# Design review: a nanobody against a DUF4332 protein

The target is a DUF4332 domain-containing protein from Gammaproteobacteria, possibly just one domain of it: MYLFVQSINARTRLDAAEGKNLAHLARECFFNHQPLTLDFVNVGQVSQAFCQALLCPLTNEFGADFLSQWLQLKNLSAEVNGVMRSALGELDDYFAGLERAQAQATDQEIVSLNSLWLIKARELCRDKPLCARYILGITDQDLRQAIGRLSLEDIEHIAQSGWLCFAPRMPNHLFTQLNTKQRNGIDVLLTLSGSE

The starting binder is a 118-residue nanobody: QVQLVESGGGLVRPGGSLRLSCAASGSIRRFPLMGWYRQAPGKQRELVARIFSGGATKYADSVKGRFTISRDNAKNAVYLQMNSLKPEDTAVYYCNAVRGPRPEDEYWGQGTQVTVSS

This is the structural model for those sequences.
Amino acid sequence: MYLFVQSINARTRLDAAEGKNLAHLARECFFNHQPLTLDFVNVGQVSQAFCQALLCPLTNEFGADFLSQWLQLKNLSAEVNGVMRSALGELDDYFAGLERAQAQATDQEIVSLNSLWLIKARELCRDKPLCARYILGITDQDLRQAIGRLSLEDIEHIAQSGWLCFAPRMPNHLFTQLNTKQRNGIDVLLTLSGSE
Amino acid sequence: QVQLVESGGGLVRPGGSLRLSCAASGSIRRFPLMGWYRQAPGKQRELVARIFSGGATKYADSVKGRFTISRDNAKNAVYLQMNSLKPEDTAVYYCNAVRGPRPEDEYWGQGTQVTVSS
Repeated sequence: MYLFVQSINARTRLDAAEGKNLAHLARECFFNHQPLTLDFVNVGQVSQAFCQALLCPLTNEFGADFLSQWLQLKNLSAEVNGVMRSALGELDDYFAGLERAQAQATDQEIVSLNSLWLIKARELCRDKPLCARYILGITDQDLRQAIGRLSLEDIEHIAQSGWLCFAPRMPNHLFTQLNTKQRNGIDVLLTLSGSE
Repeated sequence: QVQLVESGGGLVRPGGSLRLSCAASGSIRRFPLMGWYRQAPGKQRELVARIFSGGATKYADSVKGRFTISRDNAKNAVYLQMNSLKPEDTAVYYCNAVRGPRPEDEYWGQGTQVTVSS
């Protein structure tokens, strides 16, 4: 697929919104196994935010090795190329950080945390799907069903995958509430479940 | 020369589970795109699931929530966990690995039979 960037949004400087729109179009192409060429003819200026909004989600989702071959950028002015190269430098630092974190996730302590989380998540997905949704934040029904069907062997394999199976989901203000006398529905649900 | 070797197929009852594995040999570079396709008798080959090197996944609608694709970049391997199997899942399952967007950059396994019947 070949796309003129100027024909989508004829503005003097492209910002984050345009980058998000182009990333969305690119995602549709890549999920359908189609290469994409973006032509920057007559594009004079882009912001750092445009480049990040375009490149960061695509690189995170598809990988840099995929993008280097499926995504082509043409007719970059010297100025636009400079901003794009700066944004790419930040992406290299980001992915180096992810690789270090993934290597640490193979640590036995992290594997044990993944296993414990998956065991509890499976129990809730099977027996108390509202608890899985609201306590663990597993909002996708298909994912809840998939987790509920895992065998213990599947859990061992996934726990050693090199990925963290969970993330902090509490916003900062809720974290403070849990450390005080104020209770929320999560505490009630955990008390009523009583399972270990 | 790249070779894809599938394993894990077989016969299973409806509601059962299977785990397919595929490893690439003959290449030390990881593939940007790996996946699973299937072909039932008298039907065209169809996508089951694909996984990108960045971790994004795509599933056929017919298998969403039942099948999970994963990959091991160090082993150059892709896996398909198939749960809640149905008779319509009966097919030959093919591993697919893609190095680039050109047709010659695409590699296929020999296929493994999955049969779901009472």

## The site

The target presents an aromatic surface of Phe30, Phe31, Phe62, Phe66 and Trp70, mostly on helices. Around it lie helical Asn32, Asn60, Glu61, Asp65 and Gln69, and loop residues His33, Pro35 and Gly63. The binder's CDR2 covers the phenylalanines, CDR1 sits by target Asp65 and His33, and CDR3 reaches target Gln69 and Trp70.

All structures and shifts in binding here come from computation, not experiment. Numbering is sequential along each chain and follows no antibody scheme. Each step changes the incumbent, the best binder so far.

## CDR2 and the loops beside it

Step 1 is Leu33Phe+Phe52Tyr. Leu33 rests against target His33, and Phe52 against target Phe30, Phe31, Phe62 and Phe66. The pair probably leaves the binder holding the target far less tightly, and is dropped. No reliable pose emerges. Either larger side chain could crowd the interface, but this step cannot separate them.

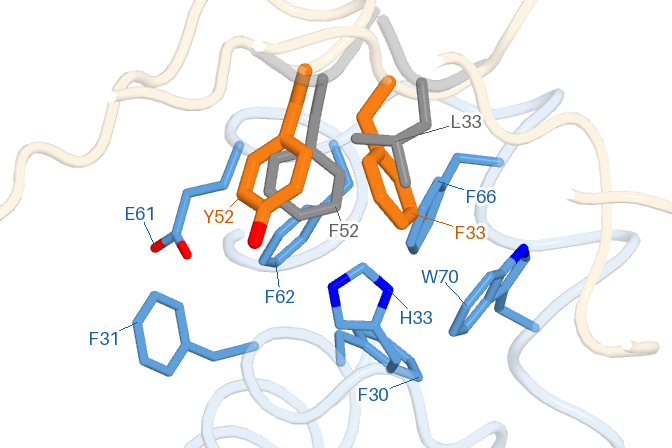
Leu33Phe+Phe52Tyr near target Phe30, Phe31, His33 and Phe66, with old side chains gray, new ones orange and target residues blue. Here and below, any dashes link polar atoms that lie close in one sampled model; the text counts only contacts that most of the models share.

Step 2, Gly54Asp, replaces a glycine whose backbone hydrogen-bonds to that of target Phe62. Its predicted standing is below the incumbent's, and the glycine stays. The variant's placement is uncertain. Aspartate may strain a turn suited to glycine, and it brings negative charge near target Glu61.

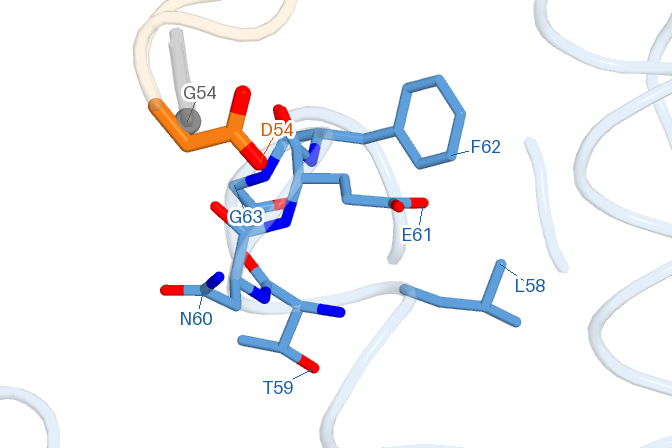
Gly54Asp laid onto the earlier pose, near target Glu61, Phe62 and Gly63.

Step 3, Phe52Gln, removes the ring that sits among the target's phenylalanines. Against the target, this variant is predicted to perform far worse than the incumbent. It has no dependable pose. A flexible, polar amide is presumably a poor substitute for a broad aromatic face in this hydrophobic patch.

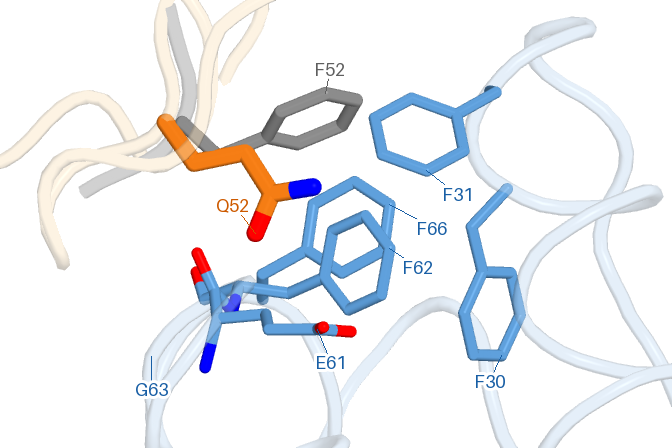
Phe52Gln laid onto the earlier pose, among target Phe30, Phe31, Phe62 and Phe66.

Step 4, Arg30Gly, changes a CDR1 residue that forms a salt bridge with target Asp65. The binder probably holds the target about as tightly as before, so the incumbent stays. Gly30 makes no lasting contact, which suggests that the salt bridge adds little, as is common where water competes for the charges.

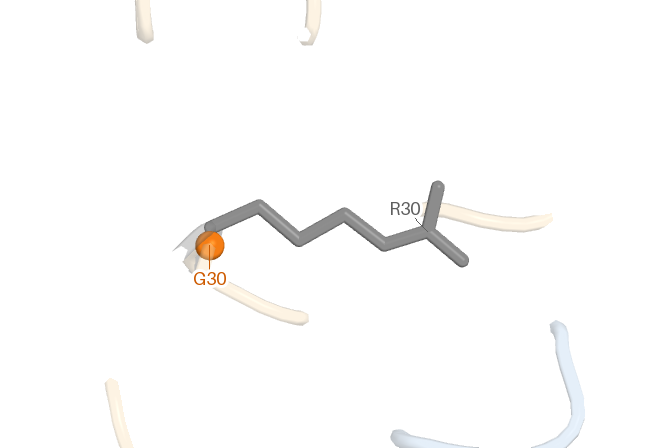
Arg30Gly, with the old binder laid onto the new pose and no target residue close enough to draw.

Step 5 is Ala56Pro. Ala56 nestles against target Phe31, Glu61 and Phe62 and shares a backbone hydrogen bond with Glu61. The prediction puts this variant far behind the incumbent, with no trustworthy pose. Proline lacks an amide hydrogen and restricts the backbone, so it likely disrupts that pairing.

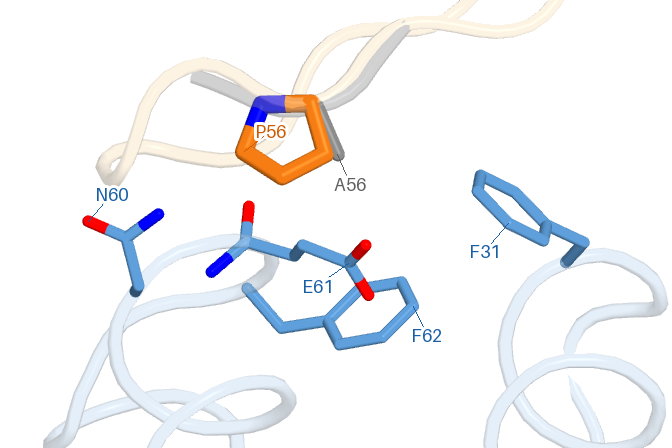
Ala56Pro laid onto the earlier pose, beside target Phe31, Glu61 and Phe62.

Step 6, Gly100Gln, alters a CDR3 residue that only grazes target Gln69 and Trp70. Modelled performance is on par with the incumbent, and the change is not kept. Gln100 lies against target Gln69 and hydrogen-bonds to it, while binder Arg50 now touches target His33. Binder Arg99 loses its backbone bond to that same Gln69, however, so gains and losses may cancel.

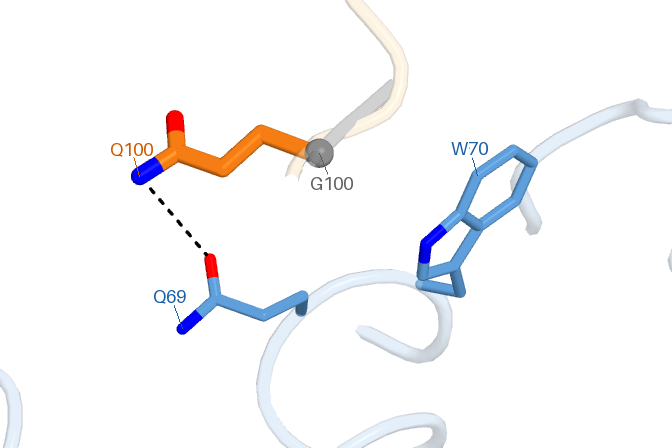
Gly100Gln by target Gln69 and Trp70, with the old binder laid onto the new pose.

Step 7 is Pro32Gln+Lys58Glu. Pro32 contacts target Asp65, Phe66 and Trp70. Lys58 lies on target Phe31 and hydrogen-bonds to its backbone and to target Asn32. The pair probably weakens binding and is set aside. The pose is unresolved. Losing proline's compact ring could be responsible, as could swapping lysine's hydrogen-bond donor for a carboxylate.

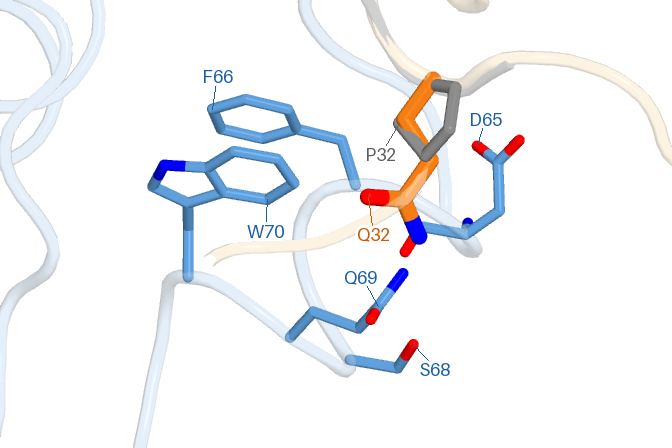
Pro32Gln laid onto the earlier pose, near target Asp65, Phe66 and Trp70.

Step 8, Phe52Arg+Ala56Met, changes neighbours that both touch target Phe31 and Phe62. Its computed standing is far below the incumbent's. No convincing pose is found. A charge in the aromatic patch and a longer side chain in alanine's small space are both plausible causes, and neither is isolated.

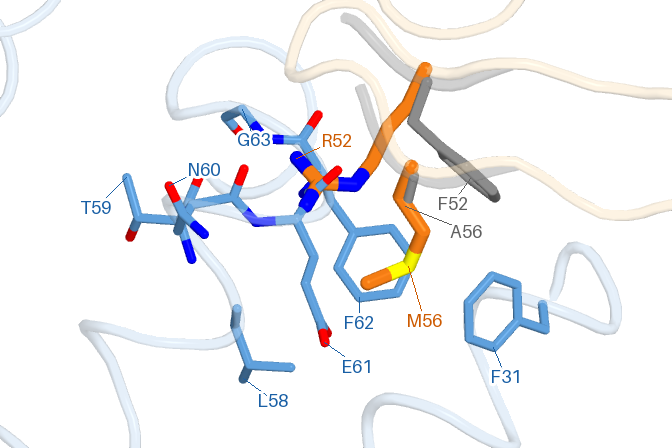
Phe52Arg+Ala56Met laid onto the earlier pose, near target Phe31, Glu61 and Phe62.

## Around target Phe31, Phe62 and Asp65

Step 9 is Arg50Lys, at a CDR2 residue that hydrogen-bonds to the backbone of target Phe31. The variant is predicted to perform better and becomes the incumbent. Lys50 keeps the bond, while binder Leu33 loses contact with target His33. The contacts do not explain the gain, though lysine's smaller tip may fit more easily.

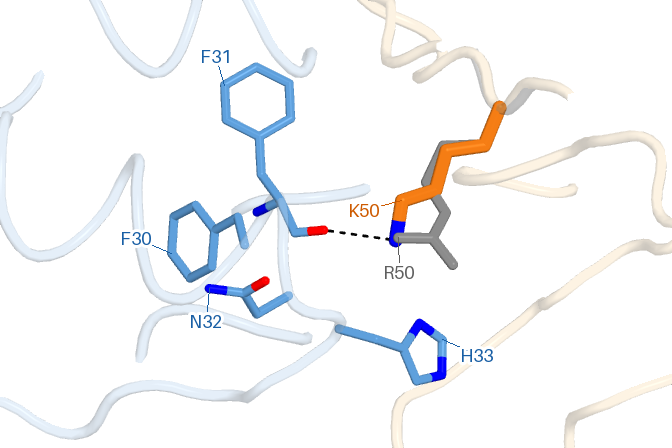
Arg50Lys by target Phe31, Asn32 and His33, with the old binder laid onto the new pose.

Step 10 is Arg30Tyr. In the new incumbent, Arg30 leans on target Asp65 and lies near the like-charged target Arg100. The change probably loosens binding, and arginine stays. Tyr30 touches and hydrogen-bonds to target Asp65, but binder Pro32 loses target Trp70. Since glycine is tolerated here, the cost more likely comes from the ring displacing CDR1 than from losing arginine.

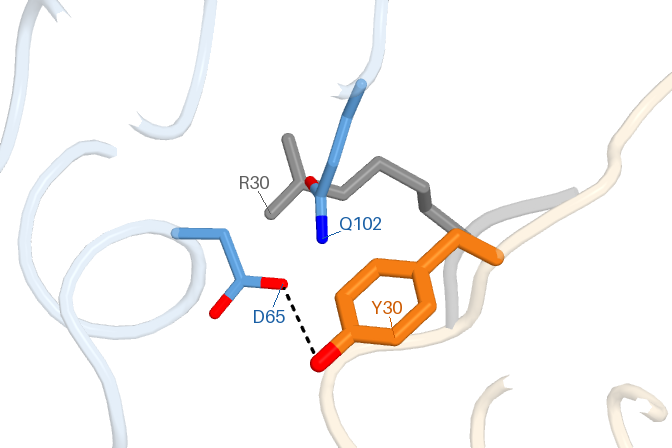
Arg30Tyr near target Asp65 and Gln102, with the old binder laid onto the new pose.

Step 11, Ser53Ile, replaces a serine that hydrogen-bonds to target Asp65 and the backbone of target Phe62. The variant is expected to fall far short of the incumbent. Its binding geometry is unclear. Isoleucine has no hydroxyl to offer the carboxylate, and its branched bulk may push CDR2 away.

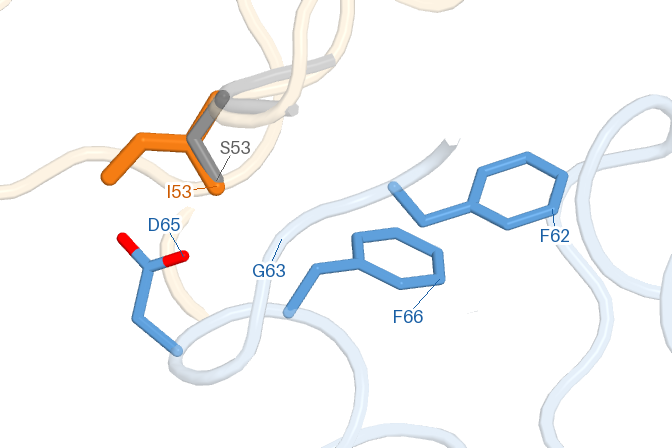
Ser53Ile laid onto the earlier pose, beside target Phe62, Asp65 and Phe66.

Step 12, Gly54Tyr, returns to the glycine paired with the backbone of target Phe62. Predicted performance is far worse than the incumbent's, and no pose is well supported. Both an acid and a neutral ring do poorly here, pointing to limited room or glycine's backbone freedom more than to charge alone.

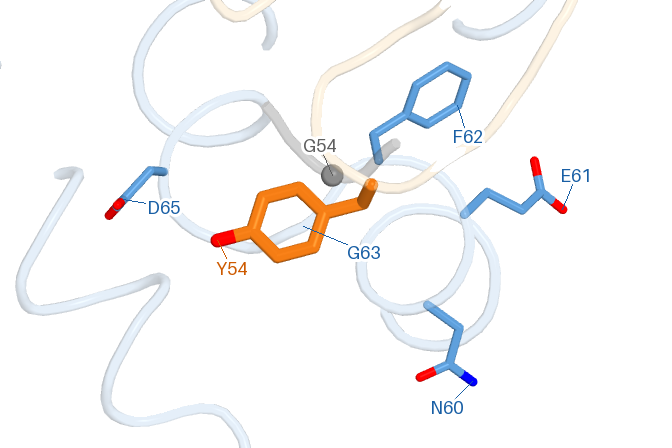
Gly54Tyr near target Glu61, Phe62, Gly63 and Asp65.

Step 13 is Phe52Tyr+Lys58Tyr. Phe52 occupies the target's phenylalanine cluster, and Lys58 by now only rests on target Phe31. The pair probably tightens binding and is carried forward. Tyr52 stays against target Phe31, Phe62 and Phe66 and hydrogen-bonds to the backbone of target Phe30. Tyr58 lies on target Phe31, which binder Ala56 no longer touches, and binder Glu106 gains a hydrogen bond to target His33.

Rings plausibly suit this surface, but neither change earns the credit alone. Tyr52 is evidently acceptable here, which casts suspicion on Leu33Phe in step 1, although the background also differs.

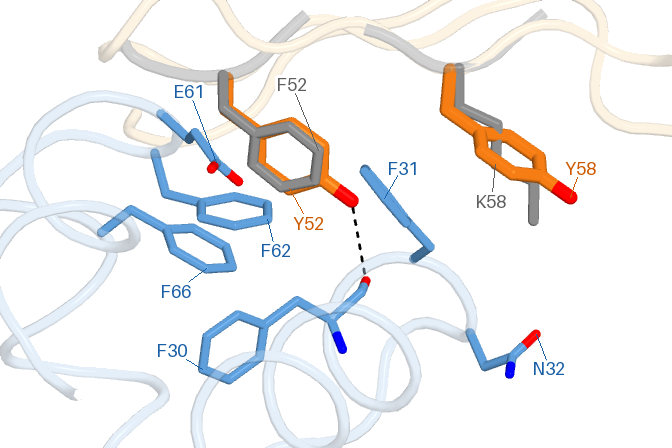
Phe52Tyr+Lys58Tyr around target Phe30, Phe31, Phe62 and Phe66.

## The Glu61 backbone and the Gln69 rim

Step 14, Gly55Thr, changes a glycine whose backbone hydrogen-bonds to that of target Glu61. It is computed to outperform the incumbent and takes its place. Thr55 pairs with the backbones of both target Asn60 and Glu61. Binder Leu33 gains target Phe66 and binder Ala56 regains target Phe31, though the hydrogen bonding of binder Ser53 to target Phe62 shifts. Because the added bond uses main-chain atoms, threonine may help by shaping the loop.

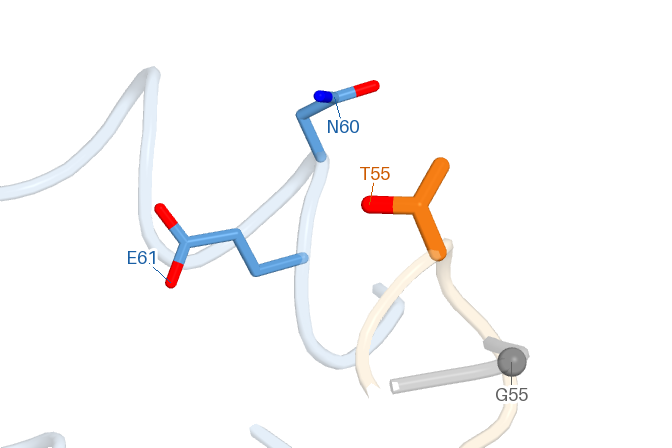
Gly55Thr beside target Asn60 and Glu61.

Step 15 is Pro32Tyr, where the proline currently touches target Asp65 and Phe66. The variant is predicted to do far worse than the incumbent. Tyr32 keeps those contacts, reaches target Gln69 and hydrogen-bonds to target Trp70. Elsewhere, binder Ser53 loses its bond to target Asp65, Arg99 its bond to target Gln69, and Pro101 its contact with target Pro35. The ring seems to win local contacts by unseating the other loops.

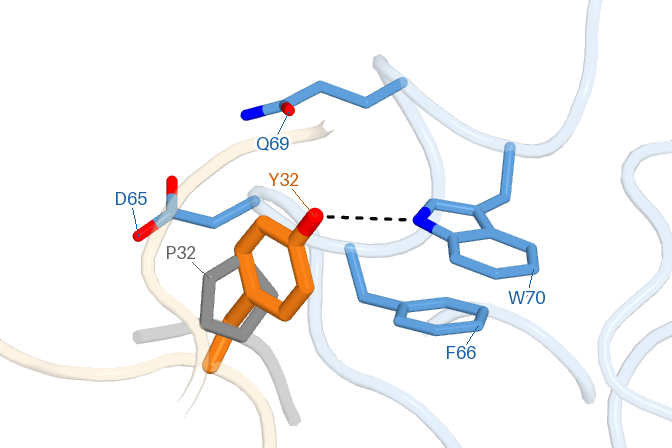
Pro32Tyr against target Asp65, Phe66, Gln69 and Trp70.

Step 16, Thr55His, replaces the threonine paired with the backbones of target Asn60 and Glu61. Binding is probably much weaker, so threonine stays. His55 retains only the Glu61 bond, while binder Ala56 loses target Phe31 and binder Glu106 loses target His33. The position appears to accept a small branched residue much better than a bulkier ring.

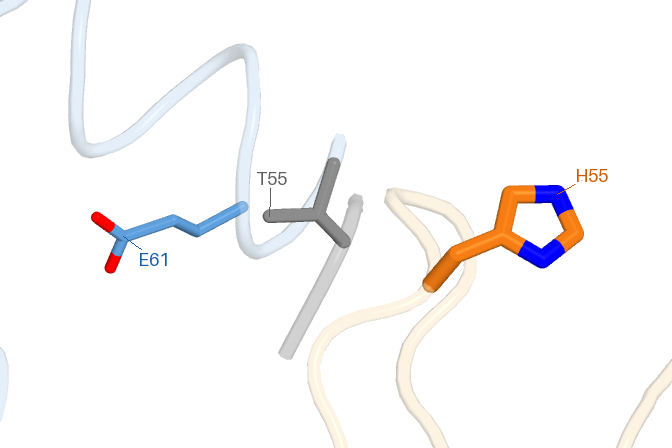
Thr55His beside target Glu61, with the old binder laid onto the new pose.

Step 17, Arg99Ile, changes a CDR3 residue whose backbone hydrogen-bonds to target Gln69. In the prediction it roughly matches the incumbent, which is retained. Ile99 only brushes that glutamine, suggesting that neither the bond nor arginine's charge matters much.

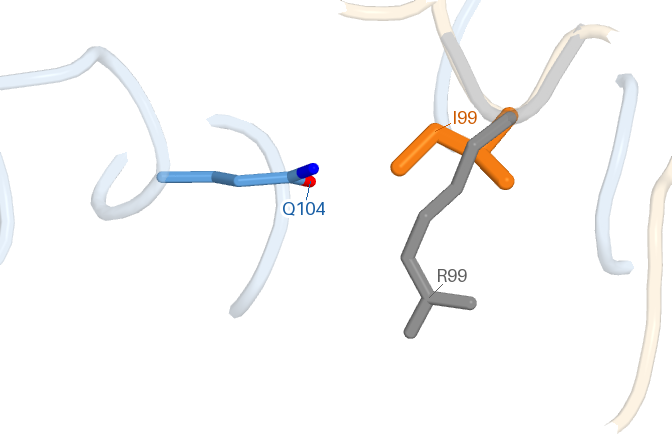
Arg99Ile near target Gln104, with the old binder laid onto the new pose.

## The assembled complex

The best design carries Arg50Lys+Phe52Tyr+Gly55Thr+Lys58Tyr. It is predicted to bind far better than the start, with moderate confidence in the modelled interface.

Its sequence is: QVQLVESGGGLVRPGGSLRLSCAASGSIRRFPLMGWYRQAPGKQRELVAKIYSGTATYYADSVKGRFTISRDNAKNAVYLQMNSLKPEDTAVYYCNAVRGPRPEDEYWGQGTQVTVSS

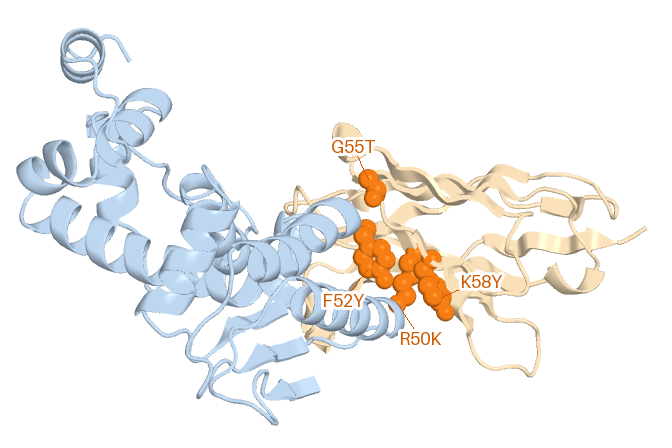
The final complex, with the target pale blue, the binder pale orange and side chains that differ from the start as orange spheres.

## What this target wants

The predictions favor an interface carried by CDR2. Binder position 52 wants an aromatic ring against target Phe31, Phe62 and Phe66, with tyrosines at 52 and 58 favored as a pair. Lysine is preferred to arginine at 50, where it bonds to the backbone of target Phe31.

Binder positions 53 to 56 follow the target backbone from Asn60 to Phe62 and do best when small: serine at 53 to bond with target Asp65, glycine at 54, threonine at 55 and alanine at 56. In CDR1, compact Pro32 and Leu33 sit against target Phe66. Binder Val98 and Pro101 cover target Trp70, and Glu106 bonds to target His33, but these positions are untested. Binder positions 30, 99 and 100 each tolerate a substitution without predicted gain.

The predictions argue against glutamine in place of the ring at 52, isoleucine at 53, side chains at 54, histidine at 55, proline at 56 and tyrosine at 30 or 32. They also caution against contacts gained at the rim if those dislodge the rest of the interface.